Engineering an antibody Fv against the glycine cleavage system H protein

The target was the H protein of Mesomycoplasma dispar: MQKVANFMIIEQNNEIFTVYLTAELQDDLGTIGFLKFINKKKFEKNEIFAKIEASKTVFSLKTPLKCEVIEFNEAALKNPKILNSHNPEENWLFKAKKIDQIEFDALEDF

The starting binder was this Fv: VH: EVQLQQPGPVLVKPGPSVKISCKASGFPSFIPPFHWVKQSHGKSLEWIGLVVHQDGDAYYNQQFKGKATLTVDTSSSTAYMDLNSLTSEDSAVYYCTRPGSSGRHRTVWGTGTTVTVSS VL: QIVLTQSPALMAASPGEKVTITCSVSSSVYSADFHWYQQKSETSPKPWIYGTSKLTSGVPVRFSGSGSGTSYSLTISSMEAEDAATYYCQQSLGYRWTFGGGTKLEIK

Backbone model:
Amino acid sequence: MQKVANFMIIEQNNEIFTVYLTAELQDDLGTIGFLKFINKKKFEKNEIFAKIEASKTVFSLKTPLKCEVIEFNEAALKNPKILNSHNPEENWLFKAKKIDQIEFDALEDF
Amino acid sequence: EVQLQQPGPVLVKPGPSVKISCKASGFPSFIPPFHWVKQSHGKSLEWIGLVVHQDGDAYYNQQFKGKATLTVDTSSSTAYMDLNSLTSEDSAVYYCTRPGSSGRHRTVWGTGTTVTVSS
Amino acid sequence: QIVLTQSPALMAASPGEKVTITCSVSSSVYSADFHWYQQKSETSPKPWIYGTSKLTSGVPVRFSGSGSGTSYSLTISSMEAEDAATYYCQQSLGYRWTFGGGTKLEIK
């Protein structure tokens, strides 16, 4: 099940949620050259979790919902350009749990 | 039609500041930042910096830190550049520009504002 | 900072001549982050070629761009009077842009 918020795709698989950039945001950013994740696990709704430096802009990514991060994509720290890819096995931002199902279900369908 | 509207030419005295607006209209996305570029007497183009439309964070070329201040009013989609401590070296055309997106809109440049600092 | 050096600074061409303008970059950039602008007197720069080789909408097909790494070029296959302008190269690696010094192209 995929939802859209904050220019990101949130995909649910059971209790695990995976977050990606939308194609529109990838394009608005341009070539991503630097990525930094905020070093914590628990985020409130609309809290900044990452900063991107790209060819068109600098941009702070905000969590669409309150969540607990299980894993950030460490490969993207080493090679940020993979976030411009269309391959969902490599272009994900983070995986999370403890997202309120009612709030998730209320998001716009992708 | 996407466009960036800037004021016409301004004549100012050395010392005080000037504020130049850049009003965006017709853009399908609010993500593209406002970049600012200086062009002295039809020669080189110098990147001044950018301001992020949605949060107002600004990033500067080091040469312009302290000289230029970039702001945005998100509700009116208008960016501003303040130039302070004006000297004759600040006389130039100043452009704002917003990067394009594939298939949605092309990169847009403002009409430019000629600033003349009188001697 | 990444420095762009354009060559030549000034040139002239007769109608029908092939024109090549070059831009050297002080350190390698991605082809997606290299661009050209056309500017005519008293107007704003116009995006002309983006991502090294992609023509902006409305640009005549006689224009082409090529290059990679530290060496890029803009080519006009057959000069026309309307092509007389100044051409600027630009890099956008990261968010910190730099521009070349320009090439003024005149019609003979």
């Amino acid at each position: 099940m995929q939802k859209v918020a904050n220019f990101m795709i949130i995909e649910q698989n059971n209790e695990i949620f995976t977050v990606y950039l939308t194609a529109e945001l990838q394009d608005d950013l341009g070539t991503i050259g630097f990525l930094k994740f905020i070093n914590k696990k628990k985020f409130e709704k609309n809290e900044i979790f990452a900063k991107i430096e790209a060819s068109k802009t600098v941009f702070s990514l905000k969590t669409p919902l309150k969540c607990e991060v299980i894993e950030f994509n460490e490969a993207a720290l080493k090679n940020p350009k993979i976030l411009n890819s269309h391959n969902p096995e490599e272009n994900w931002l983070f995986k999370a749990k403890k997202i309120d199902q009612i709030e998730f279900d209320a998001l716009e369908d992708f | 039609e996407v466009q960036l509207q800037q004021p016409g030419p301004v004549l100012v005295k050395p010392g005080p500041s000037v504020k130049i607006s850049c009003k965006a209209s017709g853009f399908p996305s609010f993500i593209p930042p406002f970049h600012w570029v200086k062009q002295s007497h039809g020669k080189s183009l110098e990147w001044i910096g950018l301001v992020v439309h949605q949060d107002g964070d600004a990033y500067y070329n080091q040469q312009f830190k302290g000289k230029a201040t970039l702001t945005v009013d998100t509700s009116s989609s208008t960016a501003y550049m303040d130039l302070n401590s004006l000297t004759s070296e600040d006389s130039a055309v100043y452009y704002c520009t917003r990067p394009g997106s594939s298939g949605r809109h092309r990169t847009v440049w403002g009409t430019g504002t000629t600033v003349t600092v009188s001697s | 900072q990444i420095v762009l050096t354009q060559s030549p600074a000034l040139m002239a061409a007769s109608p029908g001549e092939k024109v090549t303008i070059t831009c050297s970059v002080s350190s390698s950039v991605y082809s997606a982050d290299f661009h050209w602008y056309q500017q005519k007197s008293e107007t704003s720069p116009k995006p002309w070629i983006y991502g090294t080789s992609k023509l902006t909408s409305g640009v005549p097909v006689r224009f082409s761009g090529s290059g990679s790494g530290t060496s890029y070029s803009l080519t006009i296959s057959s000069m026309e009077a309307e092509d007389a302008a100044t051409y600027y190269c630009q890099q956008s690696l990261g968010y910190r842009w730099t521009f070349g010094g320009g090439t003024k192209l005149e019609i003979k």

Numbering is sequential along each chain; binder residues are marked heavy or light, and unmarked residues belong to the target. The site combined an acidic helical patch at D27 and D28, hydrophobic F7 and F59, and strands flanking the S55–K56 loop. The heavy chain covered the acidic and hydrophobic patches and K56, while the light chain met T31, K81 and the stretch around S55. Every structure and outcome here was computed rather than measured.

1. The predicted verdict on heavy S29G with heavy R104S was reduced binding relative to the start. Heavy S29 had hydrogen-bonded to D28 and heavy R104 had formed a salt bridge with it. Neither replacement held a contact, and heavy S101 also let go of D28, which probably left that carboxylate short of partners.

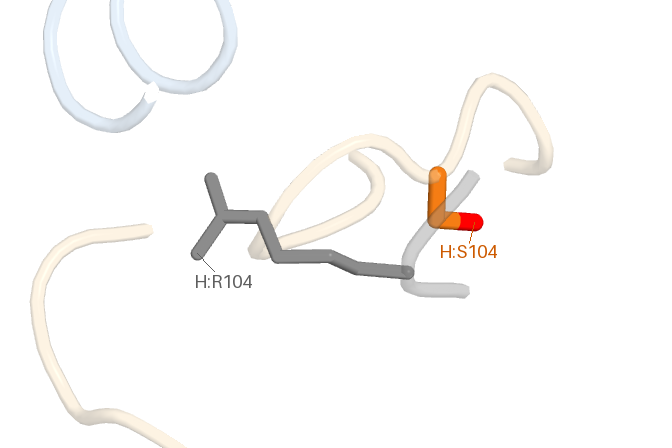
Heavy R104S, with the old binder laid onto the new pose, has its old side chain in gray and its new one in orange; target residues, blue in close-ups, are too distant to appear. Dashes in these pictures mark polar contacts in a single prediction; some don't hold up in repeat predictions, and the text doesn't count them.

2. The variant with heavy P99D and light Y30F was predicted to be strongly affinity-lowering. The proline had rested against K56, and the tyrosine against T31 and K81. No reliable pose emerged, so the contacts could not explain the loss.

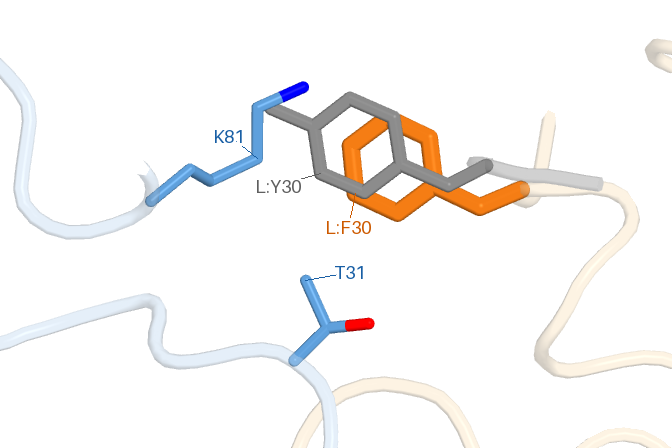
Light Y30F is shown with target T31 and K81.

3. For this binder, light Y30E with light S92K was expected to hinder binding severely. The glutamate replaced aromatic packing with a salt bridge to K81, while the lysine only grazed S55. Heavy H35 and G100 lost their hydrogen bonds to K56, suggesting a disturbance that outweighed the new charge pair.

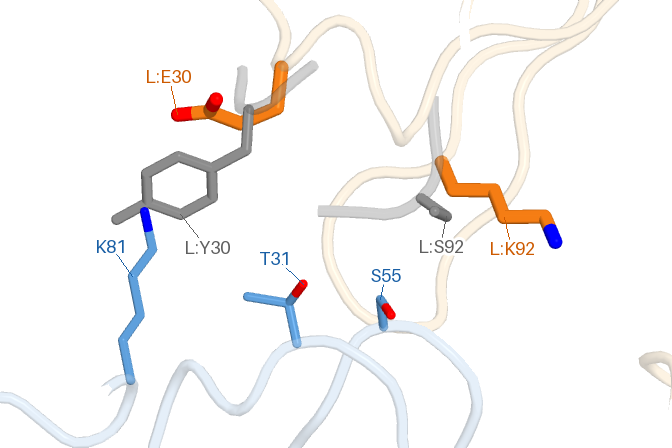
Light Y30E and S92K are shown with target T31, S55 and K81.

4. The computed verdict on heavy P33Q and P99K with light D33P and Y95H was greatly reduced binding. The original residues had all gripped the S55–K56 loop or its flanks. The variant could not be placed with confidence, and no single swap could be blamed.

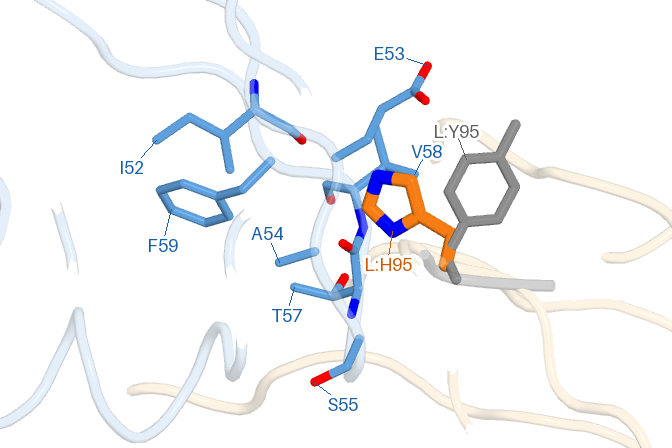
Light Y95H, laid onto the earlier design's pose, is shown with target residues including E53, A54, T57 and V58.

5. The variant with heavy I31V, P32L, D55E and S102G was modelled as affinity-enhancing and became the running best. In CDR-H1, heavy V31 kept F7, D28 and F59, added L25 and hydrogen-bonded through its backbone to T57, while heavy L32 settled against D28. The longer acid at heavy 55 reached K62, although heavy G102 gave up a backbone bond to D27. Closer packing and the new salt bridge plausibly shared the credit.

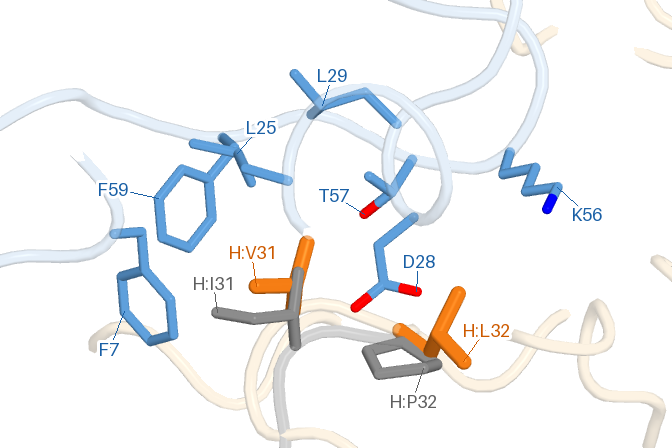
Heavy I31V and P32L are shown with target residues including F7, L25, D28 and F59.

6. Heavy D57E with light W97Y was predicted to help binding, and both swaps were carried forward. Heavy E57, a methylene longer than before, formed a salt bridge with K51, and light Y97 preserved the hydrogen bond to the S55 backbone. Heavy Y59 also regained its bond to K51, so engaging that lysine may have outweighed the lapse of the bridge from heavy E55 to K62.

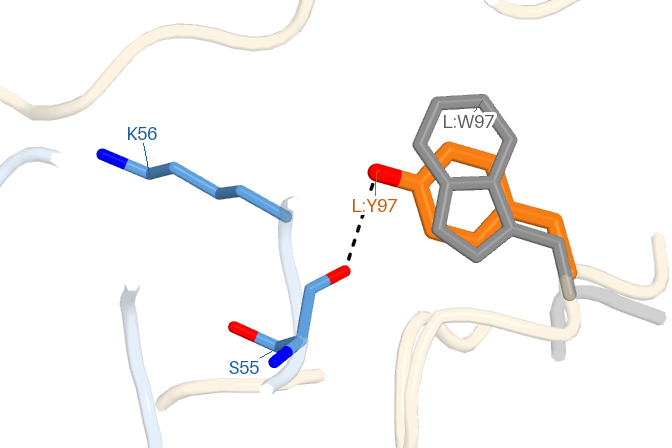
Light W97Y is shown with target S55 and K56.

7. The predicted verdict on heavy V52T, G103K and H105N with light G94S was improved binding, making this the running best. Heavy T52, K103 and N105 packed against V58, D27 and K56 respectively, where their predecessors had made little or no contact; light S94 stayed peripheral. The bridge to K62 returned, and heavy G102 bonded to D28 as heavy R104 released it. The gain seemed to be spread across the heavy loops.

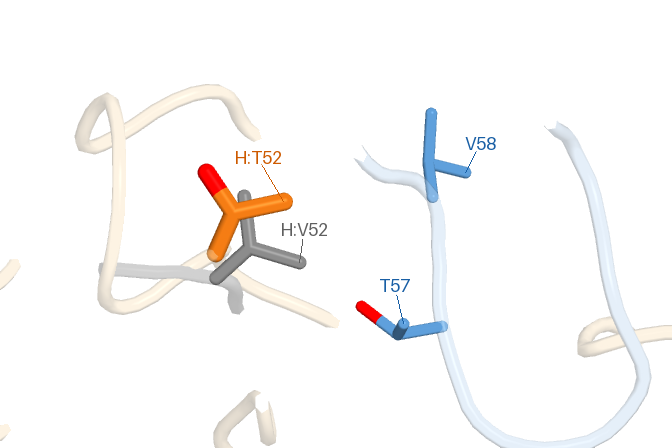
Heavy V52T is shown with target T57 and V58.

8. The variant with heavy V31P and light S94G was computed to be affinity-lowering. The valine had nestled among F7, L25, D28 and F59, whereas proline merely brushed F7. Light 94 remained marginal, so the vacated hydrophobic patch was the likelier cause.

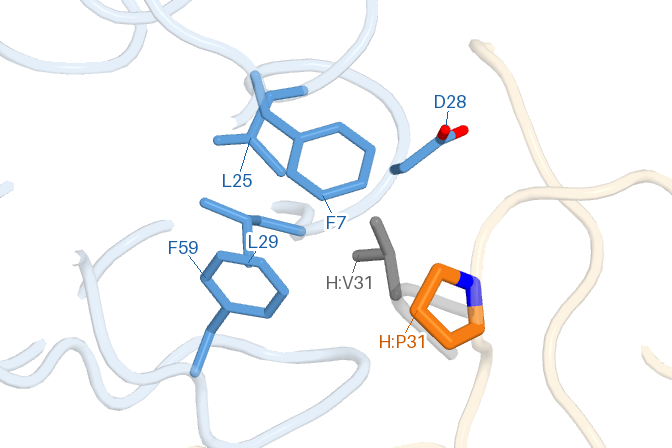
Heavy V31P is shown with target F7, L25, D28, L29 and F59.

9. For this binder, heavy S29G and Q54L with light S94D and Y95H were expected to hinder binding. Heavy Q54 had lain against F59 and S60 and hydrogen-bonded to the S60 backbone; leucine, lacking the amide, made no lasting contact. Light H95 kept E53 and V58 but lost T57. The other swapped positions had been marginal, so these losses may have mattered more.

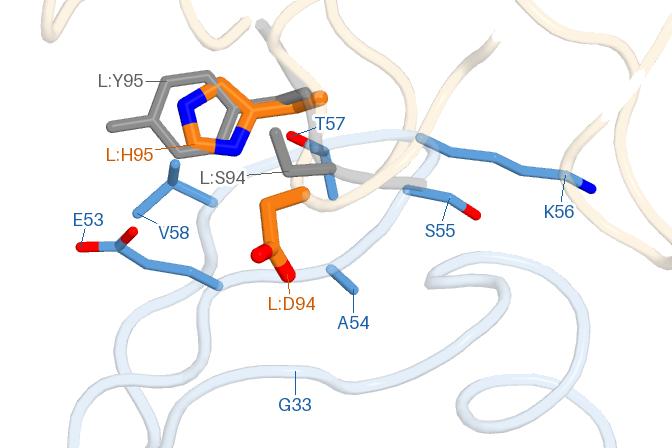
Light Y95H and S94D are shown with target G33 and E53 through V58.

10. The modelled verdict on heavy P33Y, Y59V and G102N with light S92H was sharply reduced binding. Heavy Y33 and light H92 gained hydrogen bonds, but heavy V59 lost the tyrosine's hold on K51 and V58, and the backbone of heavy N102 turned to D27. Heavy V31 left F7 and L25, suggesting that added bulk had displaced CDR-H1.

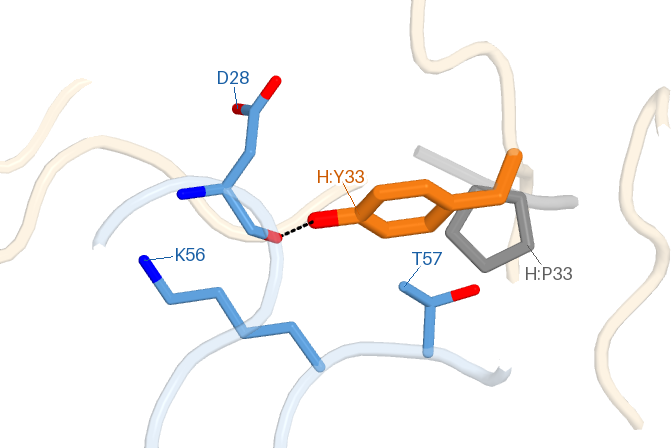
Heavy P33Y is shown with target D28, K56 and T57.

11. The variant with heavy F30I, P33M and G102R and light D33M was predicted to be strongly affinity-lowering. Heavy I30 spread over F7, E24, L25 and D28, but heavy V31 lost F7 and L25. Heavy R102 exchanged backbone bonds with D28 and K56 for one with D27, and light M33 touched T31 without the former hydrogen bond. The new packing apparently could not compensate.

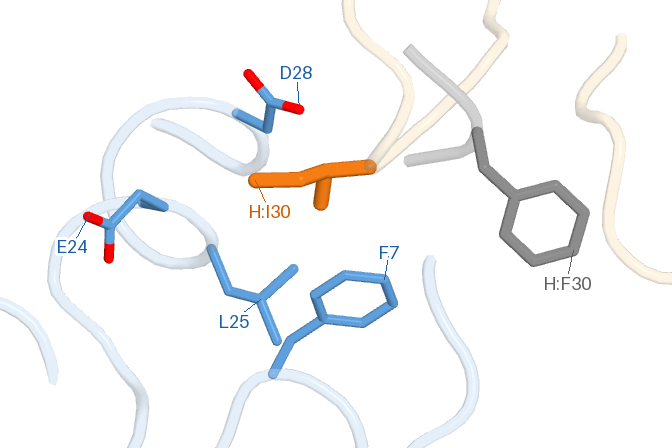
Heavy F30I is shown with target F7, E24, L25 and D28.

12. Heavy V31N, P33D, E55Q and G102A together were computed to hinder binding. Polar heavy N31 abandoned the hydrophobic patch, and neutral heavy Q55 lost the salt bridge to K62. Heavy D33 bonded to T57 rather than pairing with K56. Even alanine at heavy 102 bonded to D27 instead of D28 and K56, hinting that the earlier arrangement needed glycine.

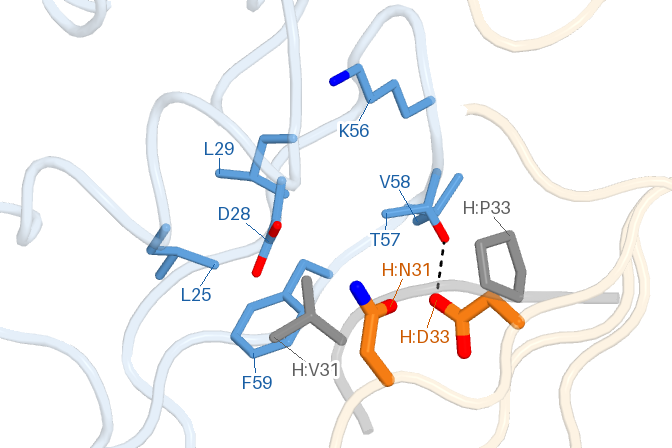
Heavy V31N and P33D are shown with target residues including L25, D28, K56, T57 and F59.

13. The predicted verdict on heavy P99N with light L93H was reduced binding. Heavy N99 still lay against K56, and light H93 lost only glancing contacts. However, heavy N105 left K56 and heavy T52 left V58, so proline's rigidity may have helped organize the interface.

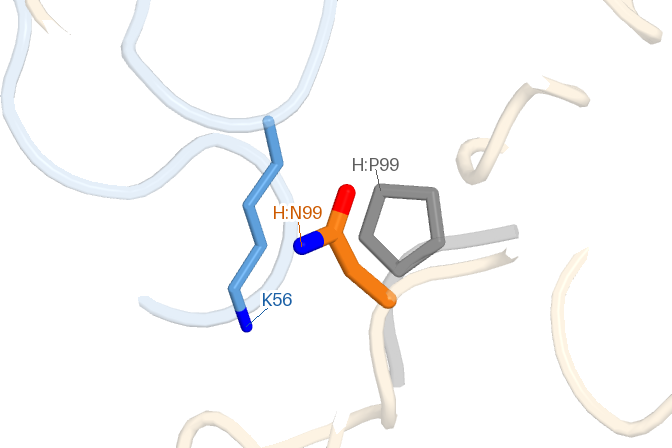
Heavy P99N is shown with target K56.

14. The variant with heavy V31A, P33N, E55G and G102Q was modelled as strongly affinity-lowering. Alanine, presumably too short, lost the hydrophobic patch, and glycine could not pair with K62. Heavy N33 and Q102 bonded to T57 and D27 respectively but released K56, and the bridge from heavy E57 to K51 also broke.

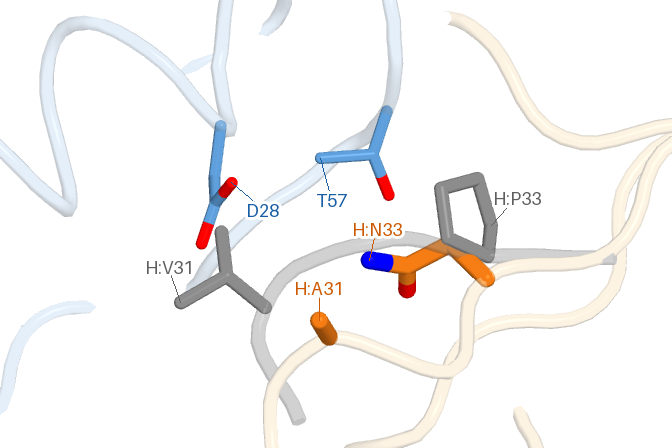
Heavy V31A and P33N are shown with target D28 and T57, with the old binder laid onto the new pose.

15. For this binder, heavy E55D and R106I with light Y30D and L93F were expected to hinder binding. Heavy D55 kept the bridge to K62, while heavy 106 and light 93 made little or no contact either way. Light D30 lost the tyrosine's packing against T31 and K81, the most plausible cost.

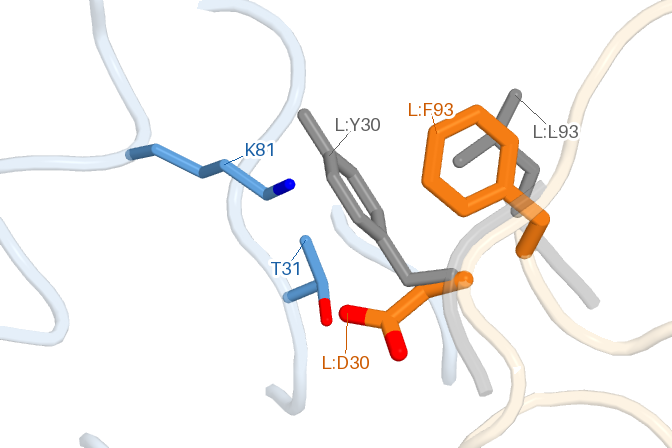
Light Y30D and L93F are shown with target T31 and K81.

16. The computed verdict on light V29G, Y30D, A32N and Y97W was reduced binding. Aspartate again failed to replace the ring against T31 and K81, while light 29 and 32 stayed off the target. Light W97 lacked the bond to the S55 backbone; since tryptophan had made it in the starting design, this probably depended on its surroundings.

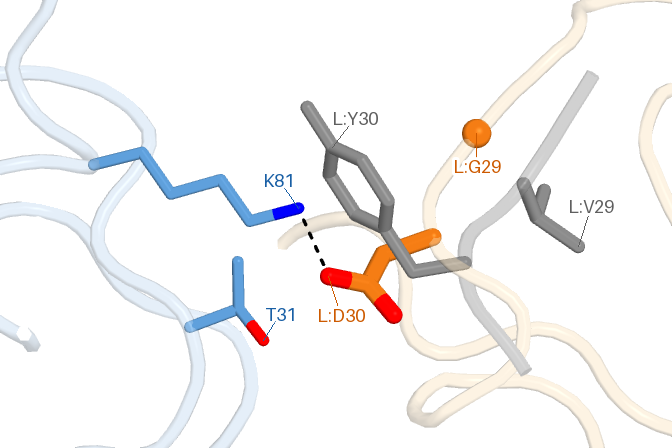
Light Y30D and V29G are shown with target T31 and K81.

17. The variant with heavy Q54L, E55G and K103H and light Y95Q was predicted to be strongly affinity-lowering. The replaced heavy residues had engaged S60, K62 and D27, and the tyrosine had covered E53, T57 and V58. The resulting pose was too uncertain to show which loss mattered.

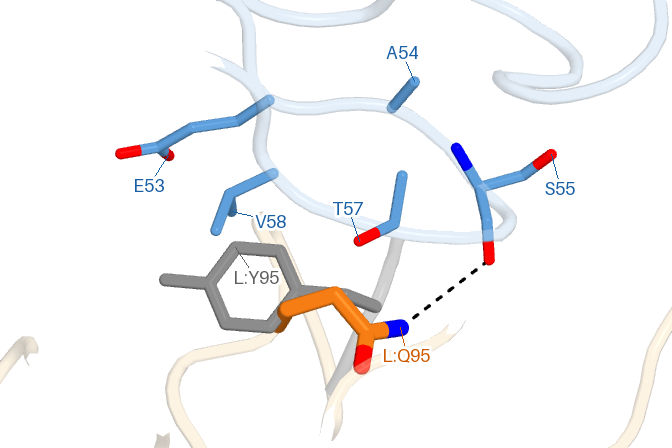
Light Y95Q is shown with target E53, A54, S55, T57 and V58.

18. Heavy S29G with heavy N105K was expected to hinder binding. The glycine lost only a faint touch on D28. Heavy K105 traded packing against K56 for a salt bridge to D28, while heavy G102 lost its backbone bonds to both. The lysine may have competed with a better arrangement.

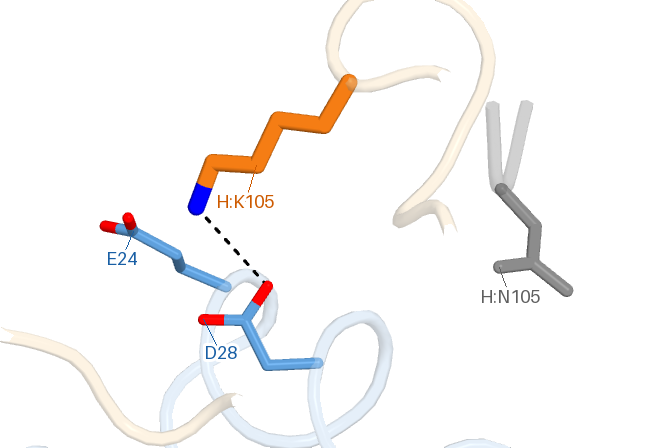
Heavy N105K is shown with target E24 and D28, with the old binder laid onto the new pose.

The overall best was variant 7, which also carried the swaps of variants 5 and 6. It had a confidently modelled interface and was predicted to bind far better than the start: VH: EVQLQQPGPVLVKPGPSVKISCKASGFPSFVLPFHWVKQSHGKSLEWIGLVTHQEGEAYYNQQFKGKATLTVDTSSSTAYMDLNSLTSEDSAVYYCTRPGSGKRNRTVWGTGTTVTVSS VL: QIVLTQSPALMAASPGEKVTITCSVSSSVYSADFHWYQQKSETSPKPWIYGTSKLTSGVPVRFSGSGSGTSYSLTISSMEAEDAATYYCQQSLSYRYTFGGGTKLEIK

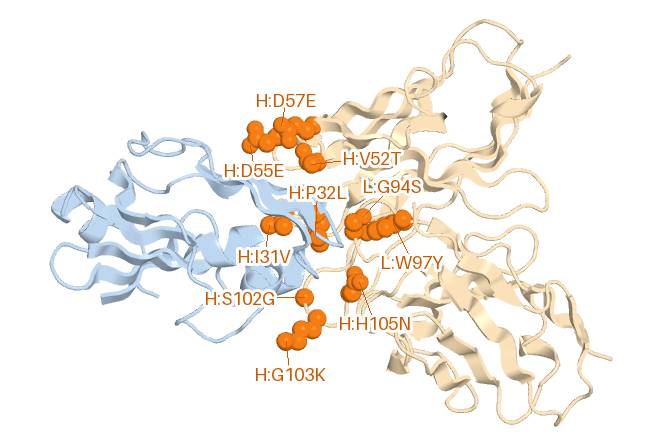
The final complex is shown with the target pale blue, the binder pale orange and the side chains that differ from the start as orange spheres.

Because swaps always came in groups, preferences at single positions remained inferences. The predictions favored a branched hydrophobic residue at heavy 31 against F7, L25 and F59, and a close fit around K56 from heavy L32, P33, H35, P99, G100, G102 and N105. Along the strands, they favored glutamates at heavy 55 and 57 facing K62 and K51, an amide at heavy 54 for the S60 backbone, and heavy T52 and Y59 against V58. In the light chain, they favored tyrosines at 30, 95 and 97, with aspartate at 33 bonding to T31.

They disfavored variants that put proline, alanine or asparagine at heavy 31, replaced the prolines at heavy 33 or 99, restored a side chain at heavy 102, or placed an acid at light 30. New salt bridges and hydrogen bonds did not improve predicted binding when the fit around K56 or the hydrophobic patch was lost in exchange.